User: The target is a thioredoxin-like protein from Pseudomonadota: MELKLITTYTCHCDFIEKELNDLGLTFERYYAEEHPELVERFNIRHCPVLIVNDARVIAVDGLTEGQVMSLLIDGN
The starting nanobody, numbered sequentially along its chain, is: QVQLQESGGGLVQAGGSLRLSCAASGTLSSFDVMGWYRQAPGKEREFVATILTNGSTYYADSVKGRFTISRDNAKNTVYLQMNSLKPEDTAVYYCAVFQVIPGYLYLIDYYWGQGTQVTVSS

Modelled complex:
Amino acid sequence: MELKLITTYTCHCDFIEKELNDLGLTFERYYAEEHPELVERFNIRHCPVLIVNDARVIAVDGLTEGQVMSLLIDGN
Amino acid sequence: QVQLQESGGGLVQAGGSLRLSCAASGTLSSFDVMGWYRQAPGKEREFVATILTNGSTYYADSVKGRFTISRDNAKNTVYLQMNSLKPEDTAVYYCAVFQVIPGYLYLIDYYWGQGTQVTVSS
Repeated sequence: MELKLITTYTCHCDFIEKELNDLGLTFERYYAEEHPELVERFNIRHCPVLIVNDARVIAVDGLTEGQVMSLLIDGN
Repeated sequence: QVQLQESGGGLVQAGGSLRLSCAASGTLSSFDVMGWYRQAPGKEREFVATILTNGSTYYADSVKGRFTISRDNAKNTVYLQMNSLKPEDTAVYYCAVFQVIPGYLYLIDYYWGQGTQVTVSS
């Protein structure tokens, strides 16, 4: 499972990075401001989001570790 | 609609300098983020530099120390001073502007210029 975490420069996203690390998940972090190609391709309208396997986009703002893992497992 | 006018490209010898400009006009009079991107033939477009309304700047590692981004908010214009140019800097340089809405940090729209060619000969 390939994970890309998309944030902005000013996003208060430290908690989601900690949650992903606590879950033992490997991911690469990208700033939307530096990657307009990802924003356009995946129609990203807000951050933070996870891109799963270059196909599925999950909004993760305000989610707990359990909620994030549930969305990843369900394939939704 | 927003229109972007880039200028300042050209042919320059390695070690030389160029200054790019991009003026934004249209129905939007202010932008949260203004930036420069570049695309060499056969390669993907890559990030070069961005500048926020508050003056904060961000650079690709490959241009740090050589390129300086600045903006004039009154003119809706972004500049890229390119020093110590190398042949690998040869690309079409694109200006982009966009807004970020506070709260959920929405990225609503990108507006792109048509690009200006920079060619650095050895």
How does it sit?

Advisor: The binder's CDR2 residues Thr50, Leu52 and Tyr58 gather around target Tyr9. Framework Tyr37, Phe47 and Trp112 join CDR3's Phe98 and Tyr110 along the target's helical stretch from Ala32 to Glu40, while CDR3's Tyr106 rests on target His46. All structures here are computed, and each substitution's effect is inferred from how a prediction rates the interface, not measured.

User: With that design as the reference, what does Tyr104Arg do?

Advisor: The mutant ranks about the same. In CDR3, Tyr104 only grazes target Cys47 and Asp61. Arginine forms a salt bridge with Asp61, but this charge pairing brings no predicted advantage.

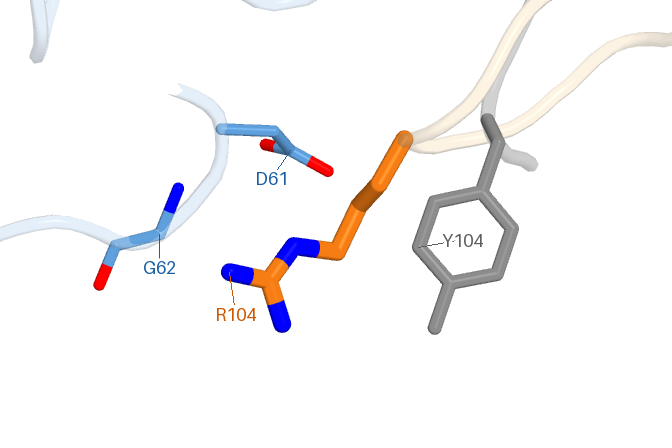
Tyr104Arg near target Asp61 and Gly62, with the old binder overlaid on the new pose, old side chain gray, new orange and target residues blue. The close-ups each come from a single predicted structure, whose polar contacts are dashed; the description keeps to bonds found in a majority of the models.

User: What about Thr50Asn, Tyr104Arg and Leu107Ile together?

Advisor: The ranking holds level. Asn50 keeps threonine's hydrogen bond to target Tyr9, packs against it, and adds a bond to Glu33's backbone. Arg104 now merely brushes target His46, and CDR3's Ile107 stays peripheral, like the leucine.

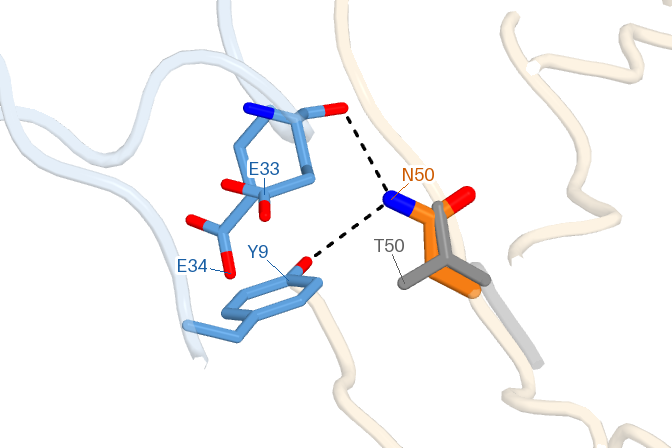
Thr50Asn with target Tyr9, Glu33 and Glu34.

User: And Leu52Gln, Phe98Ala and Leu105Gly?

Advisor: That is a predicted loss. Leu52 lies against target Tyr9 and Phe98 against Glu33, while CDR3's Leu105 skims His46 and Cys47. The mutant has no reliable pose, so lost packing is a plausible cause that cannot be pinned on one substitution.

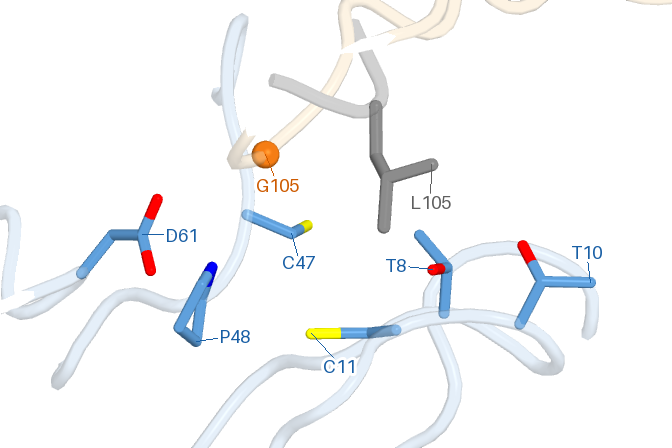
Leu105Gly with target Thr10, Cys11, Cys47 and Asp61.

User: How does Phe98Met with Leu107Trp fare?

Advisor: It ties with the reference. Methionine, also hydrophobic, preserves the packing on target Glu33. Where leucine hardly reaches target Arg45, Trp107 lies against Ala32, Val39 and Arg45 and bonds backbone to backbone with Arg45, yet the ranking does not respond.

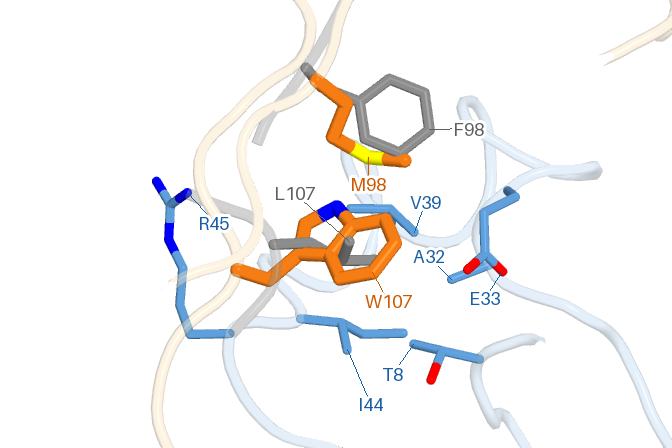
Leu107Trp and Phe98Met with target Ala32, Glu33, Val39 and Arg45.

User: What happens with Tyr58Gly?

Advisor: It ranks worse. Glycine removes the ring that leans on target Tyr9, and no dependable pose emerges. Since nothing else changes, a side chain here seems to help seat CDR2.

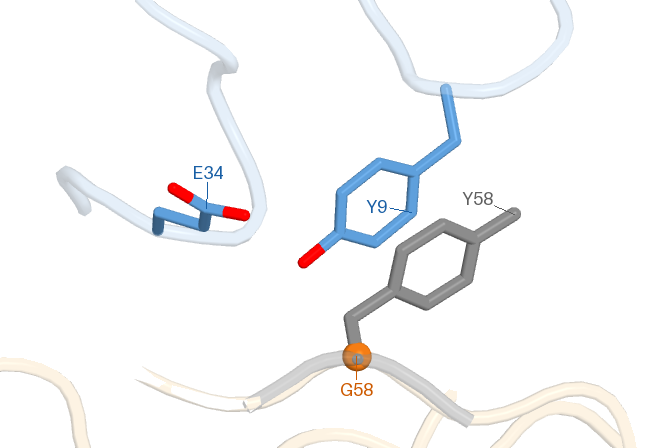
Tyr58Gly laid onto the reference pose, with target Tyr9 and Glu34.

User: And Tyr104Gln with Tyr110Ser?

Advisor: The pair gives a predicted loss. Gln104 remains marginal, near target Asp61. Tyr110 hydrogen-bonds to target Ala32's backbone and covers Pro36 and Val39, whereas serine makes no lasting contact. Losing that ring is the likelier cause, though it is not isolated.

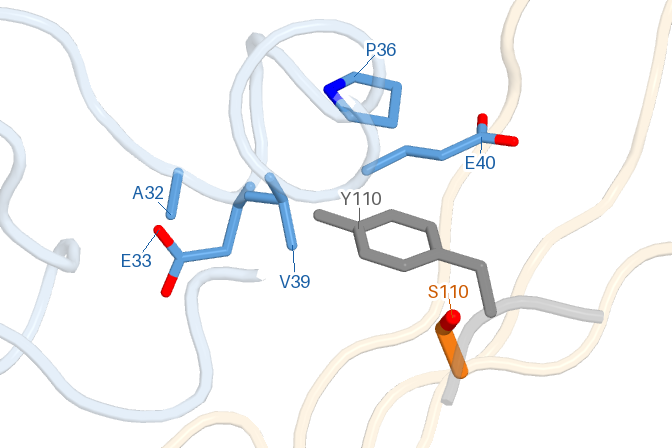
Tyr110Ser with target Ala32, Pro36 and Val39.

User: What of Thr50Glu, Phe98Asn and Leu105Ala?

Advisor: This mutant ranks far worse, and its placement is uncertain. The substitutions alter the hydrogen-bond partner of target Tyr9, the ring on Glu33 and a light contact with His46 and Cys47. Glu50 could be repelled by target Glu33 and Glu34, and polar Asn98 may pack poorly, but their effects cannot be separated.

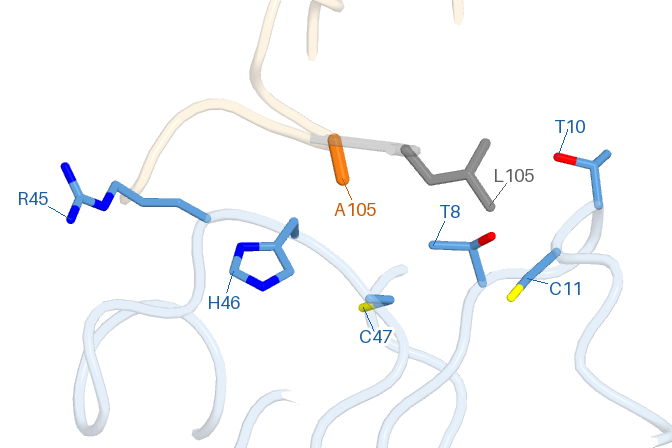
Leu105Ala laid onto the reference pose, with target Arg45, His46 and Cys47.

User: What does Leu52Ala do alone?

Advisor: There is no appreciable change. Alanine gives up leucine's contact with target Tyr9, while binder Leu105 settles onto His46. Leu52 appears dispensable in this setting.

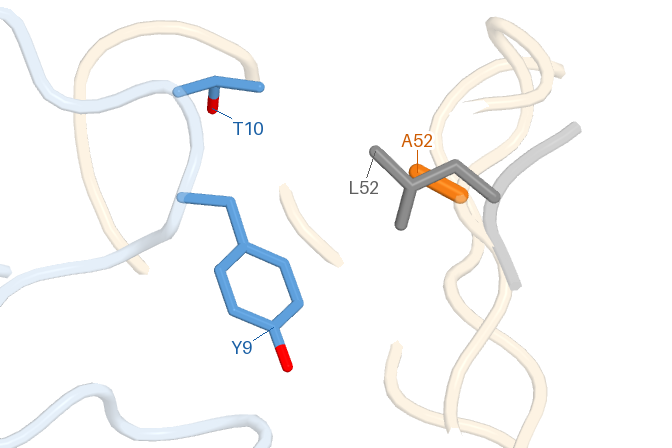
Leu52Ala with target Tyr9 and Thr10.

User: How about Tyr58Ser, Leu105Ile and Tyr110Ser?

Advisor: Together they rank worse. Ser58 still meets target Tyr9 and gains a hydrogen bond to Glu34, binder Thr50 packs on Tyr9, and Ile105 sits more closely on His46. Ser110 again lets go of the target helix, which strengthens the suspicion that the tyrosine matters.

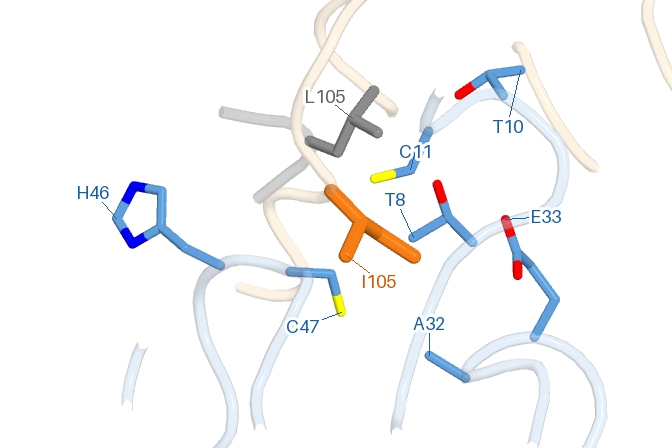
Leu105Ile with target Thr10, His46 and Cys47.

User: And Tyr104Trp, Leu105Phe and Tyr106Phe?

Advisor: The result is neutral. Trp104 finds no stable partner, Phe105 rests on target His46, and position 106 moves from His46 to Thr8. This part of CDR3 seems to accommodate different rings without benefiting.

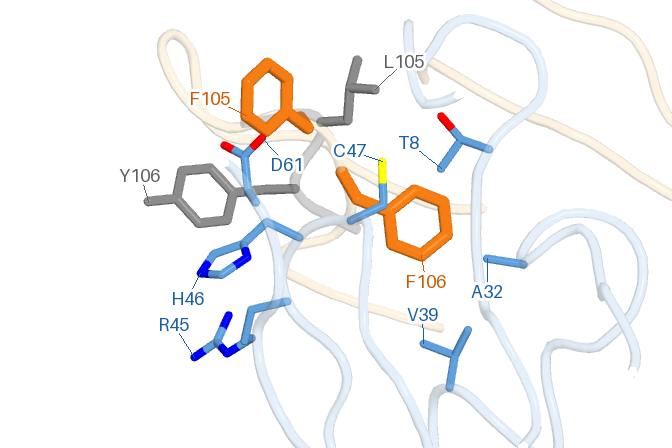
Tyr106Phe and Leu105Phe with target Thr8, His46 and Cys47.

User: What does Tyr58Arg do?

Advisor: It ranks better and becomes the reference. Tyrosine packs only on target Tyr9, whereas arginine also reaches Tyr31 and Glu34, forming a salt bridge with the latter. A long, positive side chain plausibly suits this mix of rings and acid. Binder Val33 and Thr50 also close in on Tyr9, and Leu105 on His46.

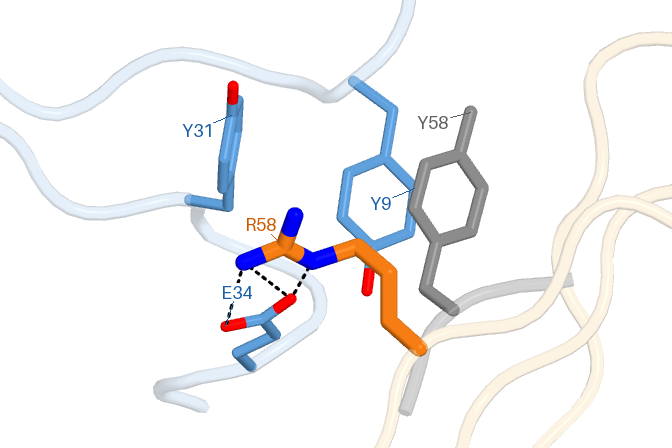
Tyr58Arg with target Tyr9, Tyr31 and Glu34.

User: From there, what about Tyr106Thr with Ile108Glu?

Advisor: The prediction is a loss. In the new reference, Tyr106 touches target Cys11 and bonds backbone to backbone with Cys47. Its CDR3 neighbour Ile108 nestles among target Val39, Ile44, Arg45 and Cys47, with a backbone bond to Arg45.

In the mutant, Glu108 has only a salt bridge to Arg45, and Thr106 takes over the backbone bond to that residue. The pose shifts, with binder Tyr104 replacing Leu105 and Leu107 on His46. The charge pair probably cannot make up for the hydrophobic packing, though either substitution could contribute.

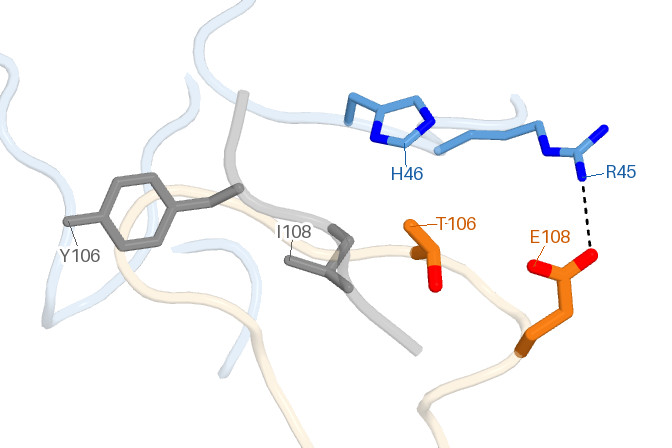
Tyr106Thr and Ile108Glu with target Arg45 and His46, the old binder overlaid on the new pose.

User: And Phe98Val with Leu105Thr?

Advisor: Neither gain nor loss is predicted. Val98 keeps target Glu33 but not Ala32, Thr105 retains leucine's contacts with His46 and Asp61, and binder Ile108 loses its packing on Arg45. A smaller hydrophobic residue seems sufficient at 98.

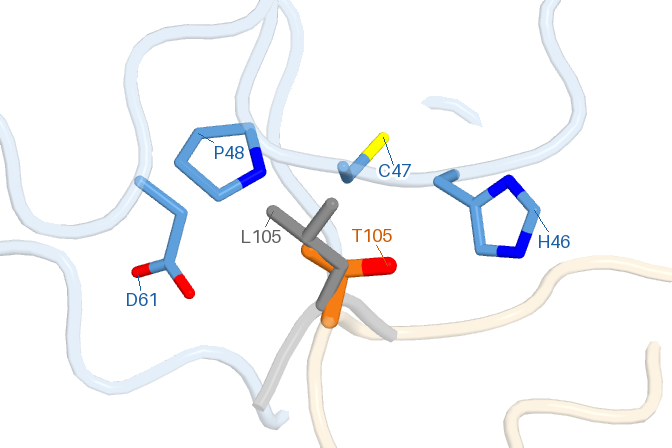
Leu105Thr with target His46, Cys47 and Asp61.

User: How do Leu107Arg and Asp109Ser fare?

Advisor: They bring a predicted gain, and both are carried forward. Arg107 lies on target His46 as leucine does, and CDR3 position 109 has no persistent contact before or after. Framework Glu44 newly meets target Glu37. These contacts hardly explain the gain, although added positive charge might suit this acidic target.

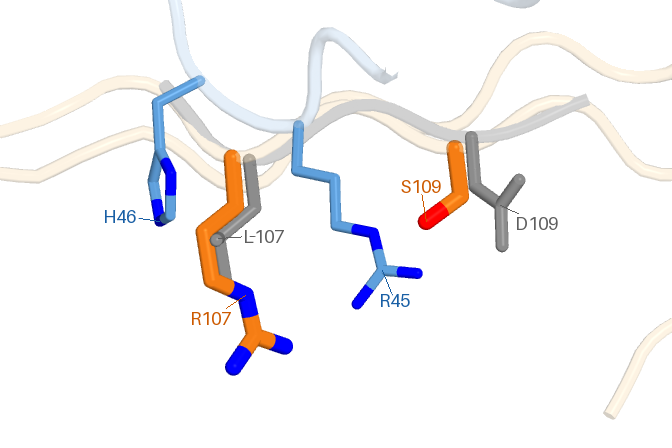
Leu107Arg and Asp109Ser with target Arg45 and His46.

User: What about Phe31Tyr, in the binder's CDR1?

Advisor: The ranking is essentially unchanged. Phenylalanine packs on target Thr10 and tyrosine only grazes it, suggesting that this contact counts for little.

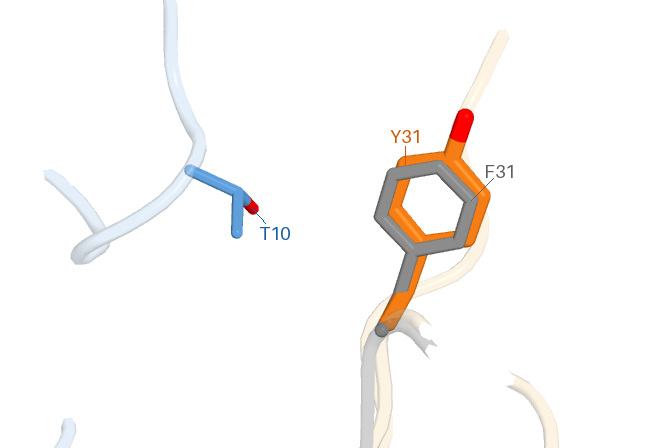
Phe31Tyr with target Thr10.

User: And Phe31Asn, Leu105Gly and Tyr106His?

Advisor: This mutant ranks better and takes over as the reference. Asn31 leaves target Thr10. Gly105 trades leucine's packing on His46 and Asp61 for a backbone hydrogen bond with Cys47, while His106 keeps its own bond to Cys47 but releases Cys11. Binder Val100 gains contact with target Thr8. Glycine's flexibility may let the backbones pair more closely, but the credit belongs to the set.

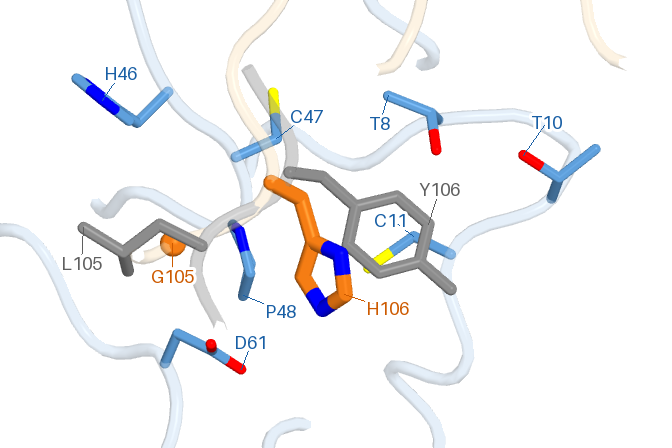
Tyr106His and Leu105Gly with target Cys11, His46, Cys47 and Asp61.

User: What happens with Thr50Val and Ile108Arg?

Advisor: A large loss is predicted. Valine still touches target Tyr9 but lacks threonine's hydrogen-bonding hydroxyl. Arg108 keeps the backbone bond to target Arg45, yet abandons the patch around Val39 and Ile44 for Thr8. The binder's Val33, Glu44 and Arg58 also lose contact with target Tyr9, Glu37 and Tyr31, respectively. Either substitution, or both, could be responsible.

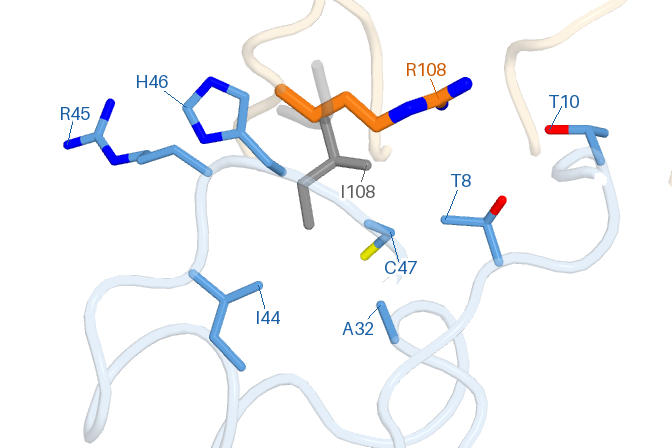
Ile108Arg with target Thr8, Ile44, Arg45 and Cys47.

User: Which design is best overall?

Advisor: The one carrying Phe31Asn, Tyr58Arg, Leu105Gly, Tyr106His, Leu107Arg and Asp109Ser. It ranks far better than the start, and its interface is predicted with confidence.

Its sequence is: QVQLQESGGGLVQAGGSLRLSCAASGTLSSNDVMGWYRQAPGKEREFVATILTNGSTRYADSVKGRFTISRDNAKNTVYLQMNSLKPEDTAVYYCAVFQVIPGYGHRISYYWGQGTQVTVSS

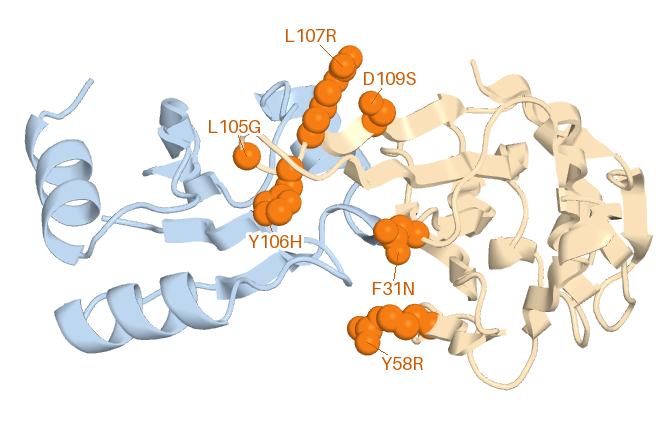
The whole final complex, with the target pale blue, the binder pale orange and side chains that differ from the start as orange spheres.

User: So what does this target want from a binder?

Advisor: Around target Tyr9, the predictions favor a neutral hydrogen-bonding residue at binder position 50, threonine or asparagine, and arginine at 58, reaching Tyr31 and pairing with Glu34. That arginine is the only gain traced to a single substitution.

Along the target helix, they favor Tyr110 over Pro36 and Val39, and a hydrophobic residue at 98 against Glu33, whether phenylalanine, methionine or valine. Framework Tyr37, Phe47 and Trp112 support this face but are never varied.

At the target loop from Ile44 to Cys47, they favor hydrophobic Ile108 and backbone pairing, with Gly105 and His106 bonding to Cys47. Arg107 with Ser109 also helps, for less clear reasons. Binder positions 31, 52 and 104 appear more forgiving.

They disfavor glycine at 58 and, on evidence from combined substitutions only, serine at 110, charged residues at 108, glutamate or valine at 50, and alanine or asparagine at 98. Extra contacts or a new salt bridge do not guarantee a predicted gain, particularly when existing packing is given up.